The target is a bacterial 4Fe-4S ferredoxin-type domain-containing protein.

Target sequence: MSNEIVEVDFQLPAIKVINHLCKGCGLCIEHCPKNCIEFSGKFNQLGYDYAQYNGEGCTGCSICFYACPEPGAIEVYKKVKGE

Starting binder sequence: SRYNRMRRLLARLHDAMERAVETGDVKEAAILMADILMMMEDYELEREFGREFGELIDYHHLARKDPRFRRRYRRVLRRFRREGLRLIDMMEQ

The two are predicted to dock like this:
Amino acid sequence: MSNEIVEVDFQLPAIKVINHLCKGCGLCIEHCPKNCIEFSGKFNQLGYDYAQYNGEGCTGCSICFYACPEPGAIEVYKKVKGE
Amino acid sequence: SRYNRMRRLLARLHDAMERAVETGDVKEAAILMADILMMMEDYELEREFGREFGELIDYHHLARKDPRFRRRYRRVLRRFRREGLRLIDMMEQ
Repeated sequence: MSNEIVEVDFQLPAIKVINHLCKGCGLCIEHCPKNCIEFSGKFNQLGYDYAQYNGEGCTGCSICFYACPEPGAIEVYKKVKGE
Repeated sequence: SRYNRMRRLLARLHDAMERAVETGDVKEAAILMADILMMMEDYELEREFGREFGELIDYHHLARKDPRFRRRYRRVLRRFRREGLRLIDMMEQ
């Protein structure tokens, strides 16, 4: 396989909630300084109203990741170029 | 200096988290914490401080629900500030 950089189809920075791991506690929503995370109004297999990214406004601060009590439920994507 | 600015933001963050136990409003603290994290130069130190903040969030949540945790929360909050100052000192050297 070549050493090509993995391409993404969405604007960075961004976050993603792994829906089936979220238990709907709302801590990521409460602690997002840009208010870019909301309850989806949809329910996962366990019946929780999982959180989701609004699609804009994220600065990549990672507070949602640190606030979330569920391991692996939130991924933060930052611009990694410009070391 | 930028490190003195980080120390001032950390002091404001401490005060905001103290108020948040009474008000329940964590947005000011979240804004201040985000500013500090974005100023950190070392990913290892950023992760270390971010995890400390996660622990503080847990104790804040407990202290909001049960007054018996408020003294413990204040102790954890003081430790959080002390650890933050230590990390800033390490970056400044």

All structures and outcomes here are computed predictions about the binding interface, not measurements.

After the binder swap Lys27Leu, does it bind the target more or less avidly?

Prediction: Far less avidly, it seems. From the binder's second helix, Lys27 hydrogen-bonds to target Asn35 and to the backbone of target Ile29, Glu30 and Cys32. A leucine side chain cannot donate such bonds, which may be why this mutant finds no reliable binding position. The starting design remains the current lead.

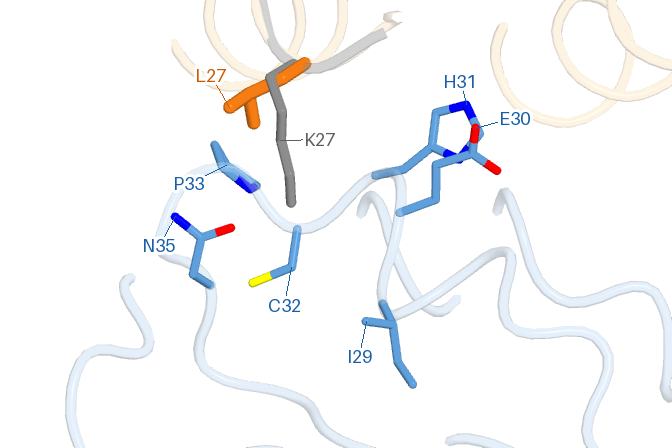
Lys27Leu is overlaid on the earlier pose near target Ile29, Glu30, Cys32 and Asn35, with the old side chain gray, the new one orange and target residues blue. The close-ups each come from a single predicted structure, whose polar contacts are dashed; the description keeps to bonds found in a majority of the models.

What is your call on Ala34His: keep, cut, or indifferent?

Prediction: Keep; modelled binding improves. Ala34, in the second helix, touches only target Cys61. Histidine retains that contact, reaches target Pro33, Lys34 and Thr59, and hydrogen-bonds to the threonine. Binder Leu37 and Phe53 also settle against target Ile63, and binder Met38 against target Cys61. A larger, polar ring seems to suit these target loops, and this mutant becomes the current lead.

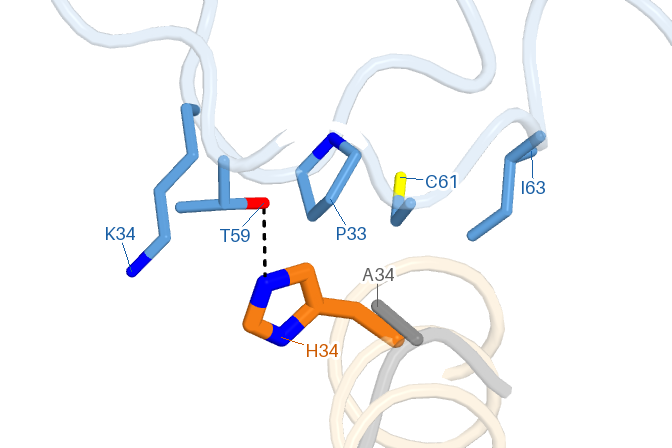
Ala34His is shown with target Pro33, Lys34, Thr59, Cys61 and Ile63.

Do Val26Lys, Leu45Ala and Phe69Tyr together weaken the interaction?

Prediction: Yes, the computed interaction weakens greatly. In a binder loop, Lys26 keeps valine's contacts with target Glu30 and His31 and adds a salt bridge to the glutamate. However, binder Lys27 loses its bonds to the backbone of target Ile29 and Glu30, and binder Ile31 leaves target Pro33. Binder positions 45 and 69 make no lasting target contact before or after, but no single swap can be blamed. All are dropped.

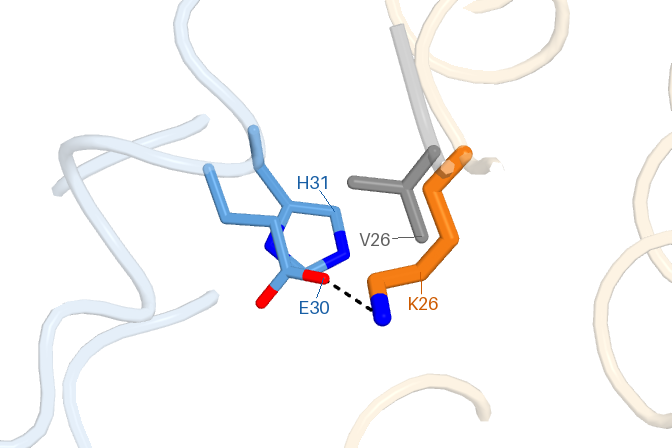
Val26Lys is shown beside target Glu30 and His31.

Put plainly, does Met38Glu help or harm binding?

Prediction: It harms predicted binding badly. Met38, in the binder's second helix, rests against target Cys61, whereas the glutamate mutant yields no convincing complex. Placing a charge where a nonpolar side chain was packed is probably costly, so methionine stays.

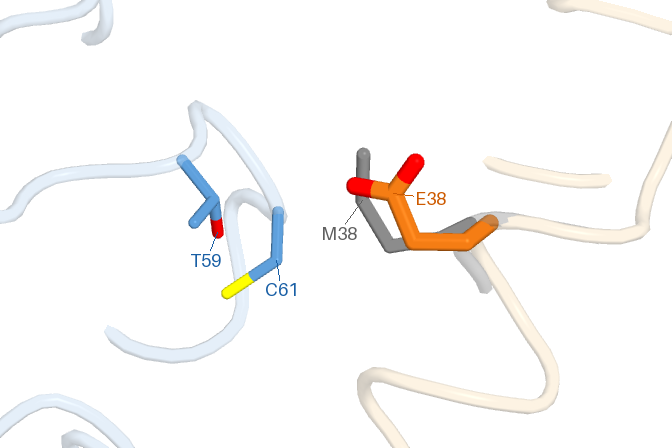
Met38Glu is overlaid on the earlier pose near target Thr59 and Cys61.

Might the Gly54Trp mutant be expected to bind more poorly?

Prediction: Yes, much poorer binding is expected. Gly54, in the binder's third helix, just grazes target Tyr66, and with tryptophan no dependable arrangement emerges. The helix likely runs too close to the target to admit a bulky ring. Glycine is retained.

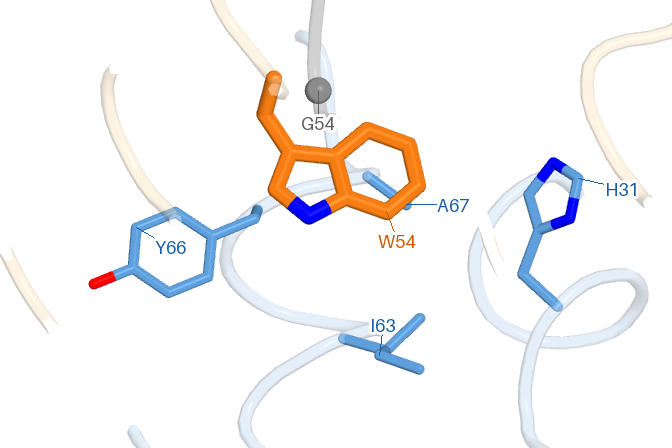
Gly54Trp is shown with target His31, Ile63, Tyr66 and Ala67.

After Lys27Met, does the binder hold the target more or less avidly?

Prediction: Far less avidly, as modelled. Methionine approaches lysine's length but lacks the charged tip that bonds to target Asn35 and the nearby backbone. As with leucine, the binder cannot be placed with confidence, suggesting that in the current lead the tip matters more than the reach. Lysine stays.

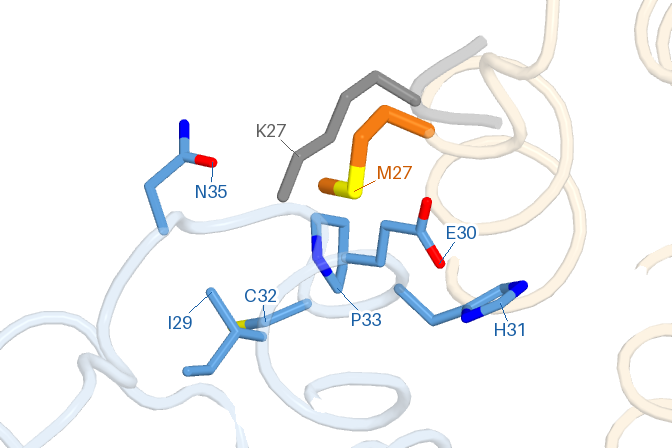
Lys27Met is overlaid on the earlier pose near target Ile29, Glu30, Cys32 and Asn35.

How would you call Ala30Phe: keep, cut, or indifferent?

Prediction: Cut; expected binding worsens sharply. Ala30, in the binder's second helix, lies against target His31 and Pro33, while phenylalanine meets target His31 and Ile63. Binder Val26 loses target Glu30 and His31, and binder Lys27 loses its bond to target Ile29. New contacts with target Lys78 and Lys81 do not compensate. The ring appears to lever the binder out of position.

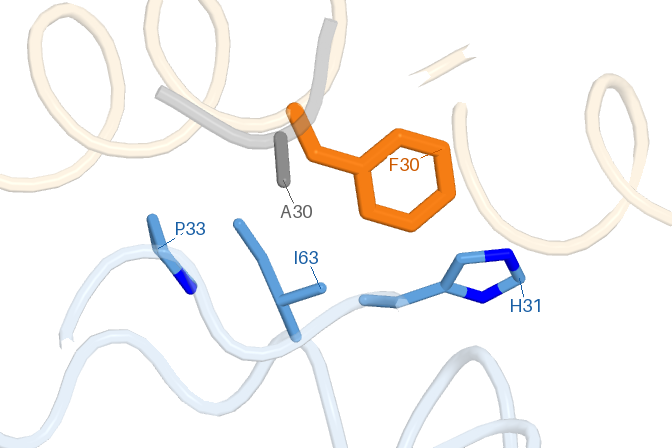
Ala30Phe is shown with target His31, Pro33 and Ile63.

Does Val26Ile weaken the interaction between binder and target?

Prediction: Yes, it weakens the modelled interaction. Either residue in this binder loop touches target Glu30 and His31. With isoleucine, though, binder Lys27 loses its bond to target Ile29, binder Ala30 leaves target Pro33, and binder Phe53 leaves target Ile63. A little extra bulk may shift the wider fit, so valine remains.

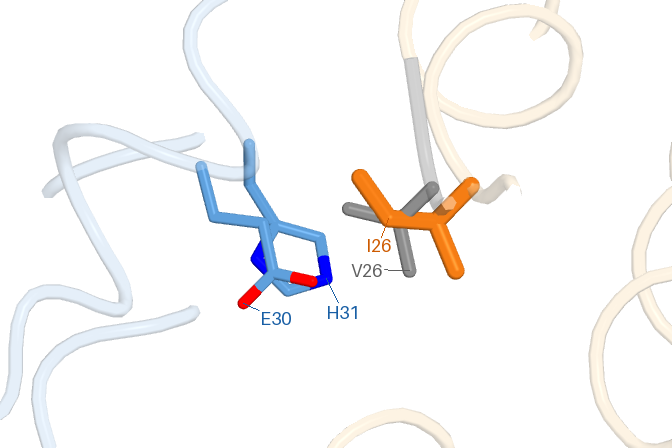
Val26Ile is shown beside target Glu30 and His31.

In plain terms, does His34Ser help or harm?

Prediction: It harms computed binding. Serine still touches target Pro33 and Cys61 but gives up target Lys34 and Thr59, including the hydrogen bond. Binder Leu37 and Met38 also lose their packing. Like alanine, serine seems too short to span these loops, despite being polar. The current lead keeps histidine.

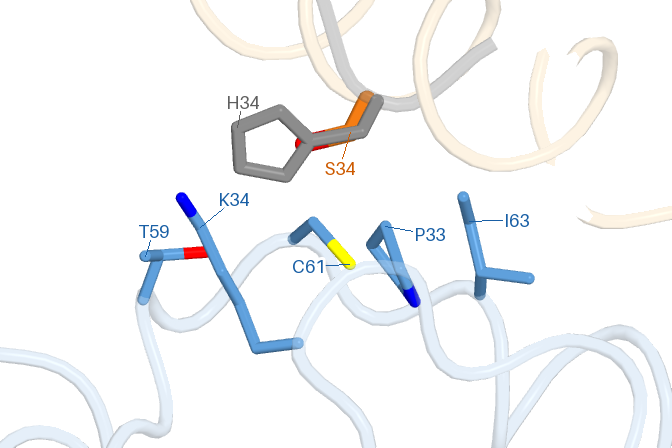
His34Ser is shown with target Pro33, Lys34, Thr59 and Cys61.

Should we expect the Glu52Gly mutant to bind more poorly?

Prediction: No; it is expected to bind better. Neither residue at this position in the binder's third helix holds a contact with the target, so the contacts do not explain the gain. Gly52 joins His34 in the current lead.

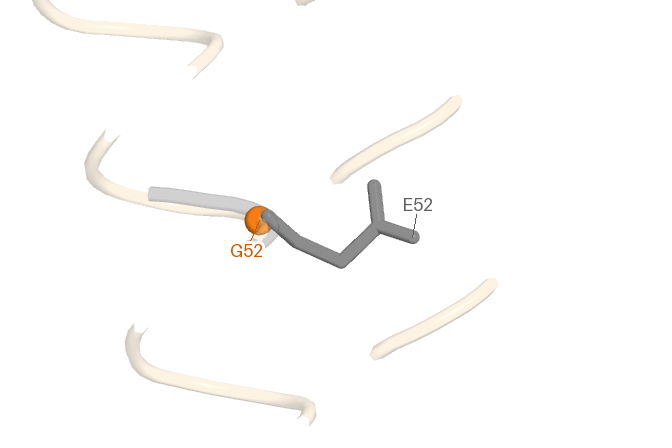
Glu52Gly is shown with no target residue close enough to draw.

After Glu41Pro, Phe53Val and Asp58Gln together, is binding more or less avid?

Prediction: More avid, by computation. In the binder's third helix, Asp58 has no regular partner, whereas the longer, neutral glutamine hydrogen-bonds to the backbone of target Ala67 and leans on target Pro69. Binder Val53 gives up phenylalanine's contact with target Ile63, and binder Pro41, in a loop, newly brushes target Lys81. That lysine also gains a hydrogen bond with the backbone of binder Leu37 and a salt bridge with binder Glu46.

Meanwhile, binder Lys27 loses its bonds to the target backbone, so the new contacts may outweigh those losses. No swap can take the credit alone, and all three enter the current lead.

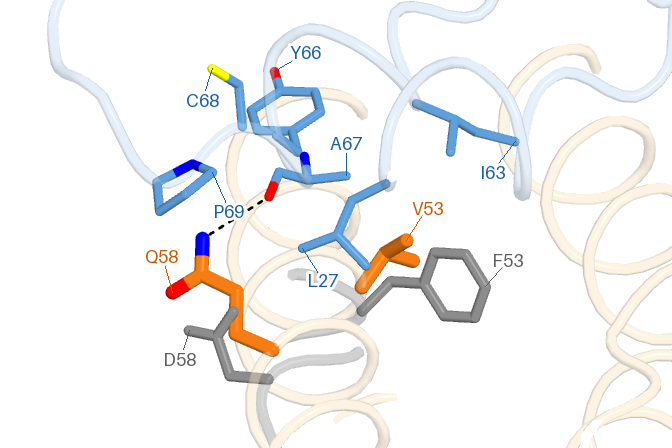
Asp58Gln and Phe53Val are shown with target Ile63, Tyr66, Ala67 and Pro69.

What is your verdict on Gly50Lys: keep, cut, or indifferent?

Prediction: Cut; predicted binding is far worse. Like Gly54 a turn along the binder's third helix, Gly50 only skims target Tyr66. The lysine mutant has no trustworthy docked position. Crowding is a plausible cause, perhaps with repulsion from nearby target Lys78.

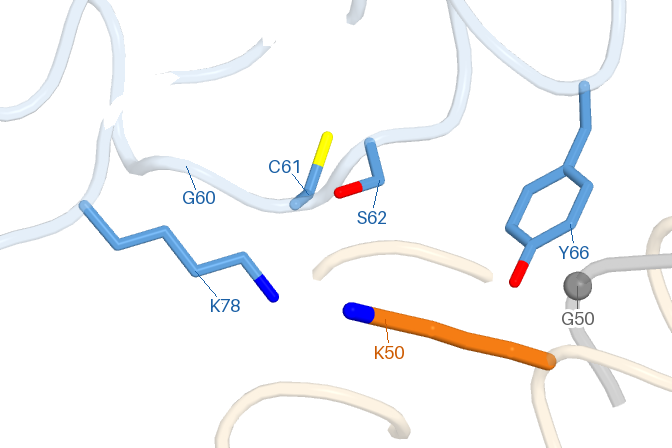
Gly50Lys is shown with target Gly60, Cys61, Ser62, Tyr66 and Lys78.

Does combining Ala30Ser, Ile31Glu and Gln58His weaken the interaction?

Prediction: No, the modelled interaction is essentially unaffected. Binder Ser30 keeps alanine's contact with target His31 and adds a hydrogen bond to its backbone. Binder Glu31, like isoleucine, hardly meets target Pro33. Binder His58 preserves the bond to target Ala67 but loses target Pro69. Gains and losses may cancel, and the current lead stands.

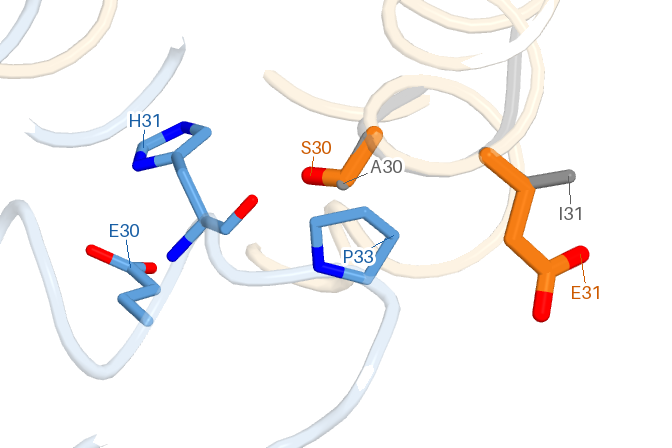
Ala30Ser and Ile31Glu are shown with target Glu30, His31 and Pro33.

Simply put, do Asn4Arg, Val26Thr and Ala30Thr together help or harm?

Prediction: Neither, really; computed binding is about level. Binder Thr26 trades valine's packing against target Glu30 and His31 for a hydrogen bond to that glutamate. Binder Thr30 keeps target His31 and adds target Pro33, while position 4, in the binder's first helix, engages nothing on the target either way. Threonine seems compact enough for both interface sites, but none of these swaps is adopted.

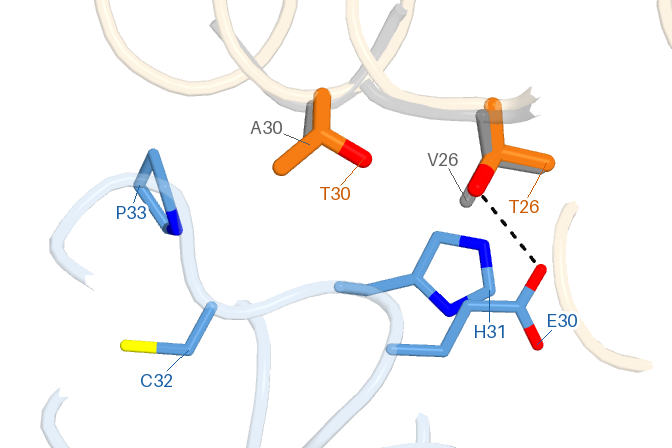
Ala30Thr and Val26Thr are shown with target Glu30, His31, Cys32 and Pro33.

Might the Ala29Ser mutant bind the target more poorly?

Prediction: No; similar binding is expected. Neither side chain at this site in the binder's second helix makes a sustained target contact, so the added hydroxyl presumably has little to offer. Alanine stays.

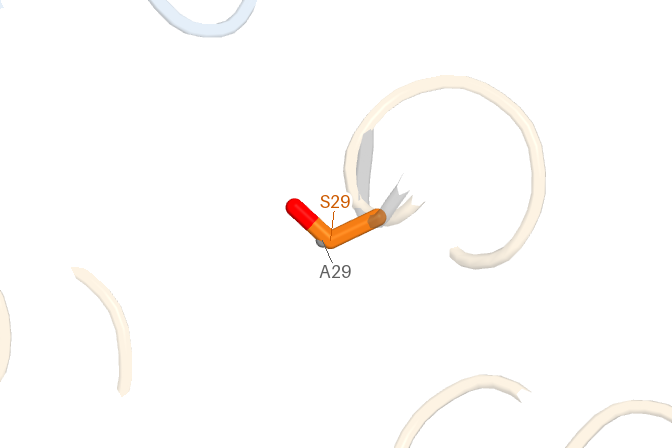
Ala29Ser is shown with no target residue near enough to draw.

After Ile31Thr, does the binder bind more or less avidly?

Prediction: Apparently neither; modelled binding looks unchanged. In the current lead's second helix, Ile31 only brushes target Pro33, and threonine does the same. There seems to be little hydrophobic packing to lose, as with glutamate earlier. Isoleucine is retained.

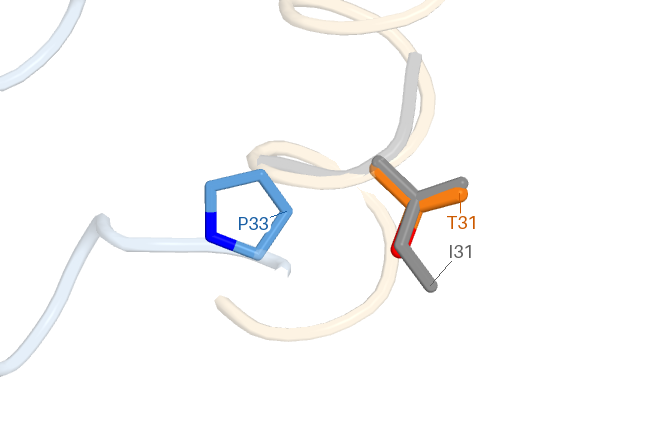
Ile31Thr is shown beside target Pro33.

The best design overall carries Ala34His, Glu41Pro, Glu52Gly, Phe53Val and Asp58Gln. It has a confidently modelled interface and is predicted to bind far better than the start.

Final binder sequence: SRYNRMRRLLARLHDAMERAVETGDVKEAAILMHDILMMMPDYELEREFGRGVGELIQYHHLARKDPRFRRRYRRVLRRFRREGLRLIDMMEQ

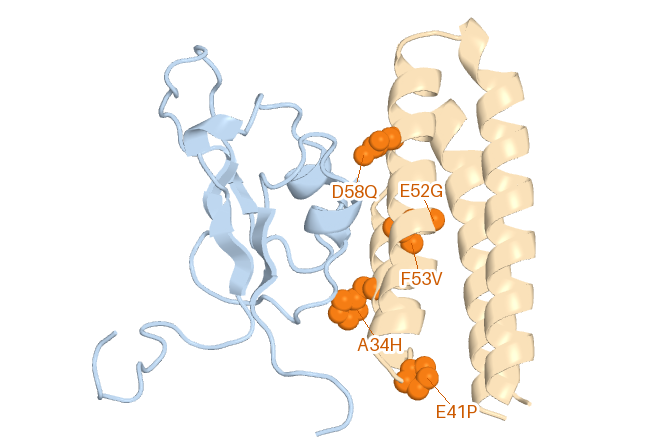
The final complex is shown with the target pale blue, the binder pale orange and the side chains that differ from the start as orange spheres.

Against this target, the predictions favor histidine at binder position 34, where it can reach target Pro33, Lys34 and Cys61 and hydrogen-bond to target Thr59. Around it, nonpolar binder Met33, Leu37 and Met38 cover target Ile63 and Cys61. From the binder's third helix, Glu46 pairs with target Lys78 and Lys81, Arg51 lies against target Tyr66, and Ile57 meets target Leu27, His31 and Ala67, though these are never varied. A hydrogen-bond donor at binder position 58 appears to suit the backbone of target Ala67, on evidence from combined swaps only.

The predictions also favor compact residues at binder positions 26 and 30, facing target Glu30 and His31, and glycine at binder positions 50 and 54, beside target Tyr66. They disfavor bulky replacements at those sites, a short side chain at binder position 34 and glutamate in place of Met38. Lysine is preferred to nonpolar residues at binder position 27 where tested, although its hydrogen bonds do not persist in the final design.